Student: How can a nanobody grip a site where greasy side chains lie among arginines, a lysine and glutamates, so that covering one kind means meeting the other? The target is a YCII-related domain-containing protein from Nitrososphaerota.

Its sequence is: MPYFVVLLETIAGVEPTQNQRRSHLDHLASLKARGILFASGRFKDGSGGLYILEAKNIEEARSLAESDPYVKFGLRRCTVKEWDRVY

The starting nanobody is: QVQLQESGGGLVQPGGSLRLSCSASGSISNFKVLGWYRQALGKQRELVANIASDGDTLYIDSVKGRFTISRDNAKNMVYLQMNSLKPEDTAVYFCNAYSYSISRPPYDKLYWGQGTQVTVSS

Structure prediction before any mutation:
């Protein structure tokens, strides 16, 4: 199963509320429960975070990323890249 | 390049209503998210409401049931209907537009209006 990085970066002047952060975490918990969330974490410098998905193809990975409340409502800058895991 | 201009702010008594308008100099149909933010004196700018391209809306808890965001793509307008206004709603309100595409090399364009003052005071 291919891997995909979902990179989420902060946007100047745009800060999610506590409820929106909870919705984002619920999205990640749902992906984990489905067995498709390989890893997730925040950057310690506060610039954002990333998560890594197992998906069939880039189109599926993008669809999963766009279902993230942070992405759907423009609360984070989102980049999706296929990732060739070697270790 | 899109320019955003807000109007409709002013002074209103508690319990009153205002309708903010945001005029865009170009088409808004391609923006993924349109929204309203506000900044009270001495505070950070905060989200008030967003509307996504599919029409789904998001509101902060303090305005749910009182404020309604809407968009008119044909007129390139975004609206915020504010009912049951409270003194804590006093702020400068900014219109916001965000365009991005995950499907192309990542780029995004974020636009802000100049702001309109809303003052709720007896």
């Amino acid at each position: 199963m291919p891997y995909f990085v979902v990179l989420l970066e902060t946007i100047a002047g745009v800060e999610p509320t506590q409820n929106q952060r909870r919705s984002h975490l619920d999205h990640l918990a749902s992906l984990k429960a489905r067995g498709i969330l390989f890893a997730s974490g925040r950057f310690k410098d506060g610039s954002g975070g990333l998560y890594i998905l197992e998906a069939k193809n880039i189109e599926e990975a993008r669809s999963l990323a766009e279902s993230d409340p942070y992405v759907k409502f423009g609360l984070r800058r989102c980049t999706v890249k296929e990732w060739d895991r070697v270790y | 390049q899109v320019q955003l201009q807000e109007s409709g702010g002013g002074l209103v008594q508690p319990g009153g209503s205002l309708r903010l308008s945001c005029s865009a100099s170009g088409s808004i149909s391609n923006f993924k998210v349109l929204g309203w933010y506000r900044q009270a004196l001495g505070k950070q700018r905060e989200l008030v409401a967003n509307i996504a391209s599919d029409g789904d809306t998001l509101y902060i808890d303090s305005v749910k049931g009182r404020f309604t965001i809407s968009r008119d793509n044909a007129k390139n307008m975004v609206y915020l209907q504010m009912n049951s206004l409270k003194p804590e709603d006093t702020a400068v309100y900014f219109c916001n537009a965000y365009s991005y595409s995950i499907s192309r090399p990542p780029y995004d364009k974020l636009y802000w209006g100049q702001g309109t003052q809303v003052t709720v005071s007896s």

Tutor: It has to match shape and charge together. All structures and binding effects here are computed, not measured. Numbering runs sequentially along each chain, without an antibody scheme.

Student: What does Y98P do, in the binder's CDR3?

Tutor: It is predicted to destabilize the complex severely. Y98 rests against target I11 and G74, and with proline no reliable binding mode emerges. Proline removes both the ring and a backbone NH, so packing and loop shape may both suffer.

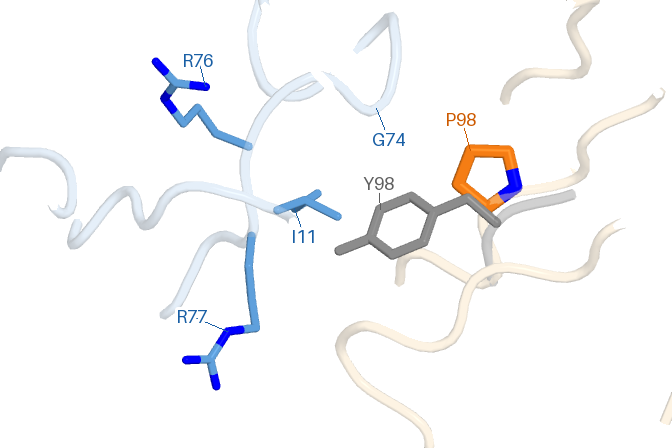
Y98P near target I11, G74, R76 and R77, with the old side chain gray, the new one orange and the target's residues blue. Throughout, dashed lines are the polar contacts of just the one model drawn; the text goes by what most predictions agree on, which may be fewer bonds.

Student: And Y100D, just along the loop?

Tutor: Predicted affinity is essentially unchanged, so we keep the starting sequence. Y100 touches target V71 and hydrogen-bonds to its backbone, while aspartate finds no lasting partner. Binder K32 now leans on target V71 and K72, which may compensate.

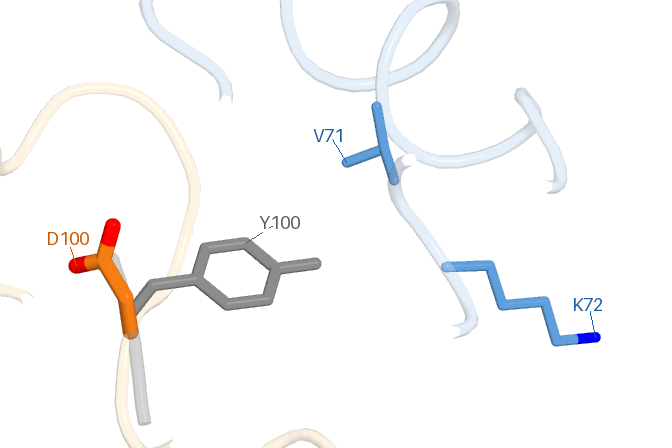
Y100D beside target V71 and K72.

Student: What about Y107D?

Tutor: This is a better predicted binder and becomes the working design. Neither residue at this CDR3 position holds a contact with the target. Binder P105 gains one with target T79, while binder I102 loses its backbone hydrogen bond to target R62. The loop may settle differently, but the contacts don't clearly explain the gain.

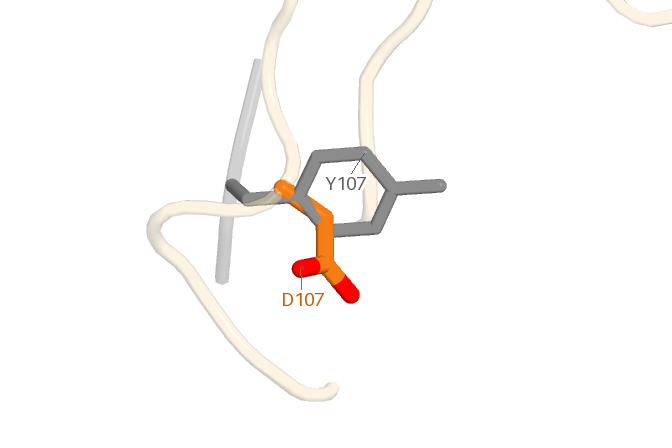
Y107D, with no target residue near enough to draw.

Student: Suppose we add Y100W+S101D+I102L, all in CDR3.

Tutor: The combination is expected to enhance affinity, and we carry it forward. W100 gives up tyrosine's hydrogen bond to target V71 but keeps the packing, reaches G74 and hydrogen-bonds to E66. L102 lies against target R62, E66 and C78, losing isoleucine's contacts with V71 and V80, and its backbone bonds to R62 instead of V80. D101 loses serine's faint touch on C78. Tryptophan's broad ring and NH plausibly suit this mixed surface, though no single substitution can take the credit.

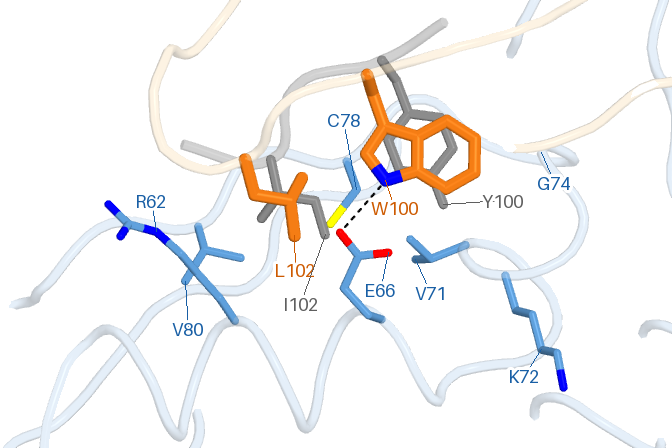
I102L and Y100W among target R62, E66, V71, G74, C78 and V80.

Student: How does L102V+P105G compare?

Tutor: It is computed to be unfavorable. The shorter valine keeps target R62 and C78 but loses E66, and shifts its backbone hydrogen bond to V80, which it also touches. Glycine only grazes target T79, where proline sits snugly. Reduced packing or a floppier loop could be responsible.

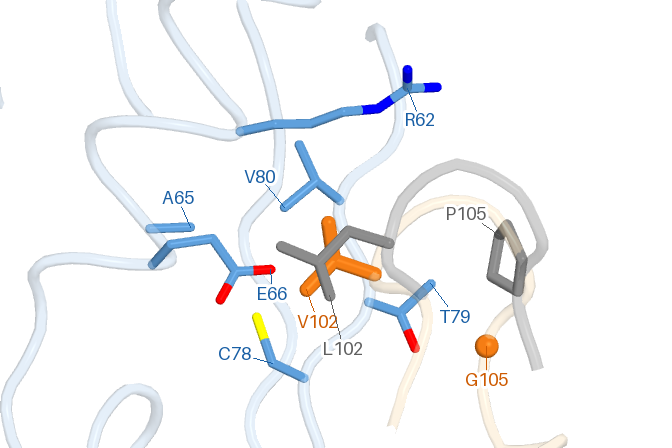
L102V and P105G near target R62, E66, C78, T79 and V80.

Student: What happens with N50R+Y98R?

Tutor: The pair is expected to hurt badly, and the model cannot place the binder with confidence. In the working design, N50 in CDR2 hydrogen-bonds to the backbone of target F73, and Y98 covers I11 and G74. Long cations may fit poorly there, particularly with target R76 and R77 near position 98.

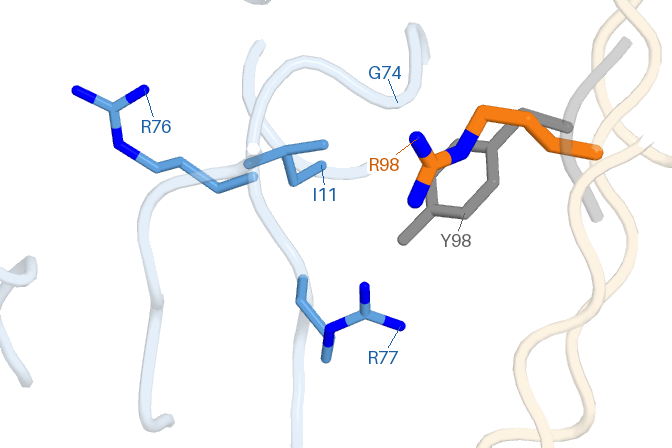
Y98R near target I11, G74, R76 and R77.

Student: And N50L+Y98H+W100H?

Tutor: That is a much poorer predicted binder. L50 trades the hydrogen bond for packing on target F73 and L75. H98 hydrogen-bonds to the backbone of G74 but loses I11, and H100 touches C78 in place of E66, V71 and G74. Binder A52 also leaves target K72. The new contacts apparently cannot replace the old ones.

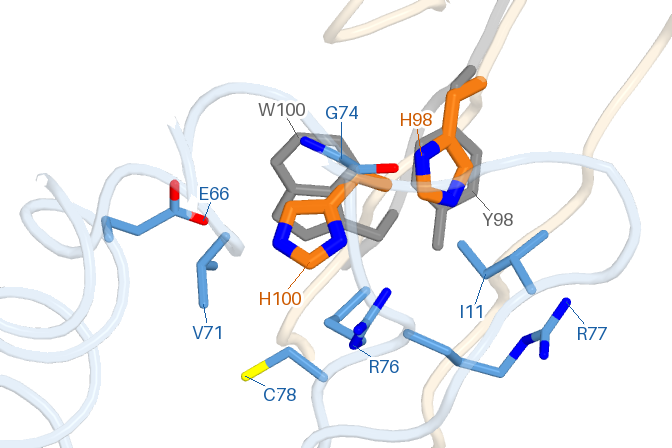
W100H and Y98H among target I11, E66, V71, G74 and C78.

Student: What about two glutamines, L102Q+S103Q?

Tutor: They are expected to reduce affinity. Q102 stays against target R62 and hydrogen-bonds to E66, but loses C78 and the backbone bond to R62. Q103 presses on R62, which serine only brushes. Perhaps leucine's nonpolar fit is worth more than a hydrogen bond that must compete with water.

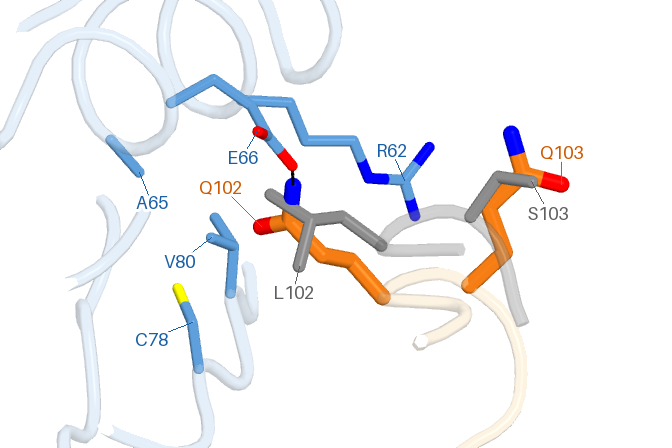
L102Q and S103Q near target R62, E66 and C78.

Student: How does V33L+D54N+L102S fare?

Tutor: It is computed to be strongly unfavorable, with no dependable docked structure. It enlarges the CDR1 valine that sits on target F73, neutralizes a CDR2 aspartate paired with K72, and shrinks the leucine lying on R62, E66 and C78. Any of these could matter.

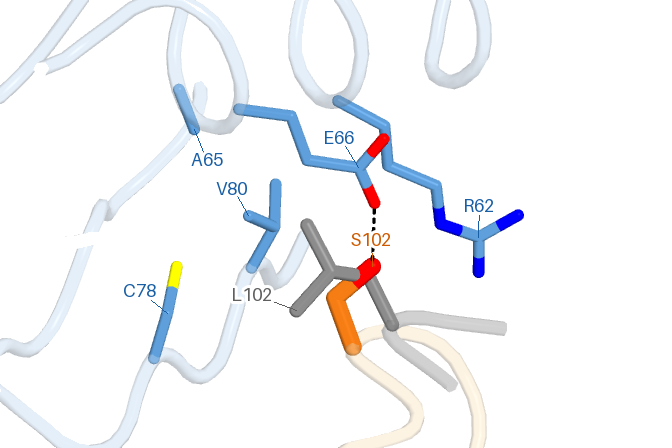
L102S beside target R62, E66 and C78.

Student: Then N50L+D54L+S103D?

Tutor: This is predicted to destabilize the complex greatly, leaving the binder's placement uncertain. Leucines cannot make N50's hydrogen bond to target F73 or D54's salt bridge to K72. An aspartate near target R62 sounds attractive, but any benefit is hidden in this combination.

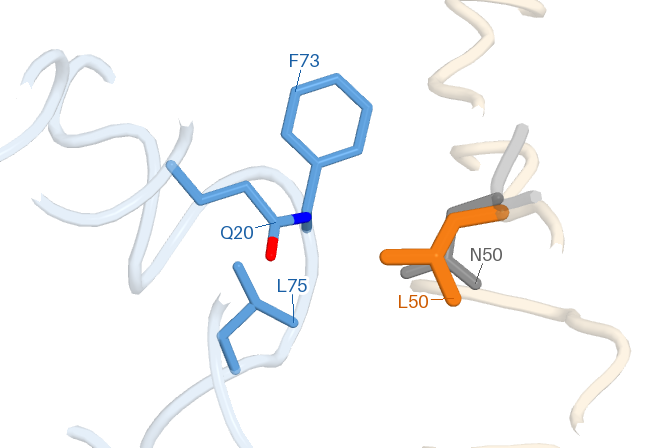
N50L near target Q20, F73 and L75.

Student: What does D108E do by itself?

Tutor: It is expected to reduce affinity sharply. Both acids in CDR3 lie against target R77 and form a salt bridge with it, so the contacts leave the loss unexplained. The extra methylene may strain the pairing.

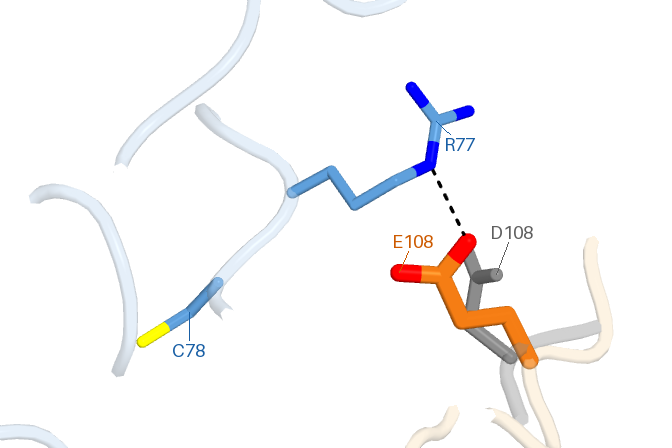
D108E beside target R77 and C78.

Student: And L102P+L110Y?

Tutor: Together they make a far poorer predicted binder, with no convincing pose. Proline lacks the backbone NH that L102 could offer target R62 and restricts the loop. Tyrosine adds bulk where binder L110 just skims target I11. Either might disrupt the fit.

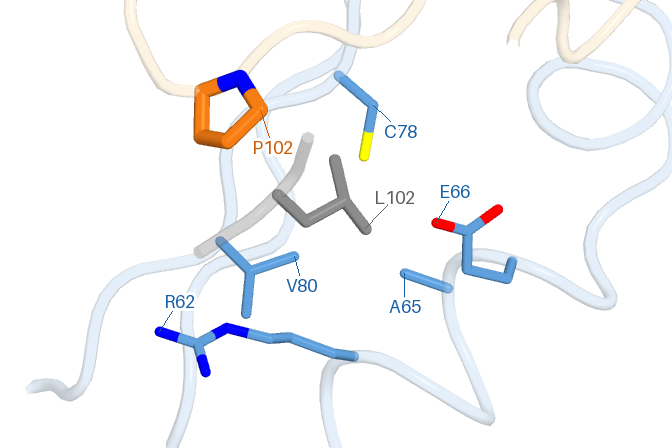
L102P laid onto the earlier design's pose, near target R62, E66 and C78.

Student: What comes of S103R+P106G?

Tutor: The pair is predicted to stabilize the complex and joins the working design. R103 packs against target R62, which serine hardly reaches, despite their like charges. Position 106 has no persistent contact before or after. Arginines can stack, and glycine may let the loop adjust, but the cause remains unresolved.

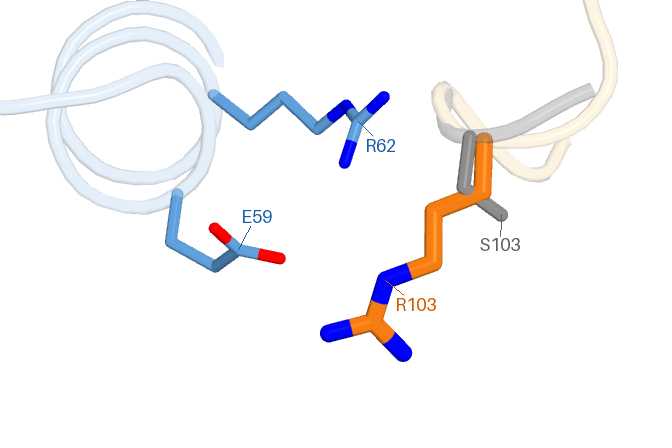
S103R near target E59 and R62.

Student: From there, what about K32R+L102I?

Tutor: That is expected to hurt. In CDR1, arginine preserves lysine's salt bridge with target E66. I102 keeps R62 and E66 but exchanges C78 for V80, and binder P105 gains contact with T79. Losing C78 may matter, though the arginine could also contribute.

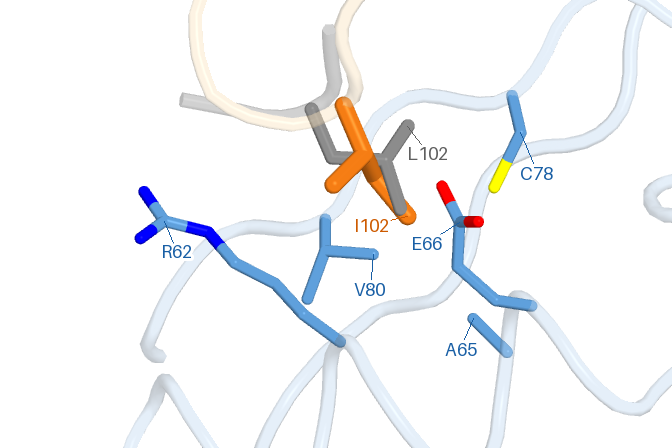
L102I among target R62, E66, C78 and V80.

Student: And A52T+Y98T+D108A?

Tutor: This is computed to be highly unfavorable. T52 in CDR2 retains alanine's contacts with target K72 and F73, but T98 loses I11 and G74, and A108 loses R77. Binder D54 also parts from K72, and W100 from E66 and V71. A new contact between binder I60 and target T17 seems little compensation.

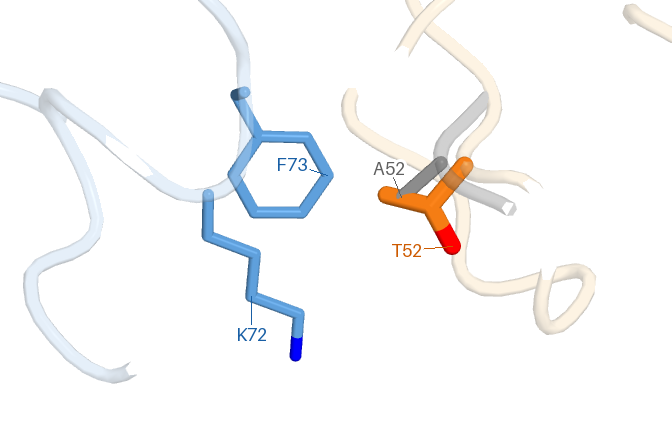
A52T beside target K72 and F73.

Student: What does Y98A do alone?

Tutor: It gives a poorer predicted binder. Alanine no longer reaches target I11 or G74, which suggests that the tyrosine side chain itself contributes.

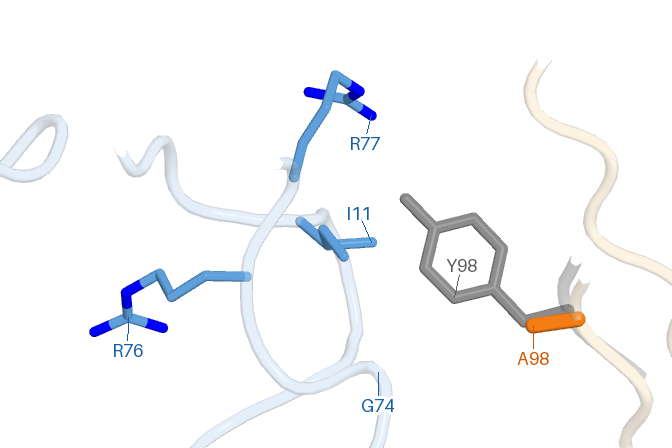
Y98A near target I11, G74, R76 and R77.

Student: And N50G+Y98F?

Tutor: The pair is computed to be roughly neutral, so the working design stands. F98 keeps target I11 and G74, suggesting that the hydroxyl is dispensable. G50 loses the hydrogen bond to target F73, binder A52 and D56 slip off F73, and W100 leaves G74. Framework gains may offset this: binder Q44 meets target E15, while L47 touches L75 and makes a backbone hydrogen bond to Q20.

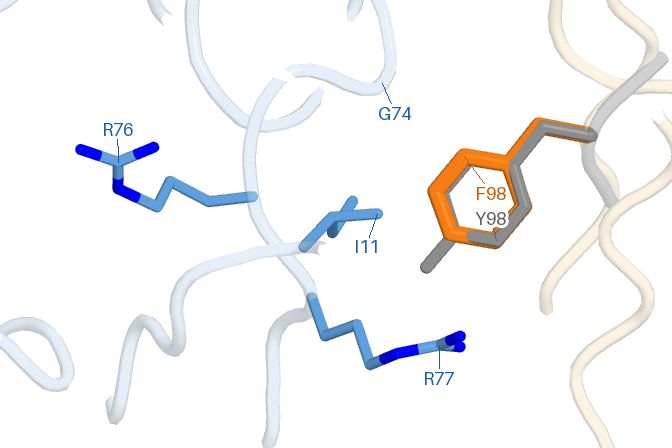
Y98F near target I11, G74, R76 and R77.

Student: Which design is best overall?

Tutor: The one carrying Y100W+S101D+I102L+S103R+P106G+Y107D. It is a far better predicted binder than the start, with a confidently modelled interface.

Its sequence is: QVQLQESGGGLVQPGGSLRLSCSASGSISNFKVLGWYRQALGKQRELVANIASDGDTLYIDSVKGRFTISRDNAKNMVYLQMNSLKPEDTAVYFCNAYSWDLRRPGDDKLYWGQGTQVTVSS

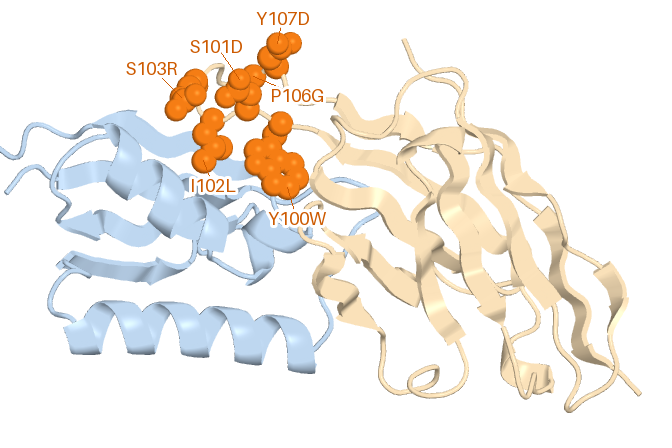
The final complex, with the target pale blue, the binder pale orange and side chains that differ from the start as orange spheres.

Student: So what does this target want?

Tutor: The predictions favor an aromatic ring at binder position 98, over target I11 and G74, and aspartate rather than glutamate at 108, against R77. They favor W100 reaching target E66, V71 and G74, L102 on R62, E66 and C78, and R103 against R62, although these arrive in combinations. Aspartate is preferred to tyrosine at 107, without direct contact.

Around that loop, the best model has binder V33, N50, A52 and L58 surrounding target F73, D54 and D56 pairing with K72, and K32 pairing with E66. Framework Y37 and W112 cover target V14, and binder D61 hydrogen-bonds to N19.

The predictions discourage losing the ring at 98 or lengthening the acid at 108. More tentatively, since the evidence comes from combinations, they discourage replacing L102, removing the charge at 54, or putting leucine or arginine at 50.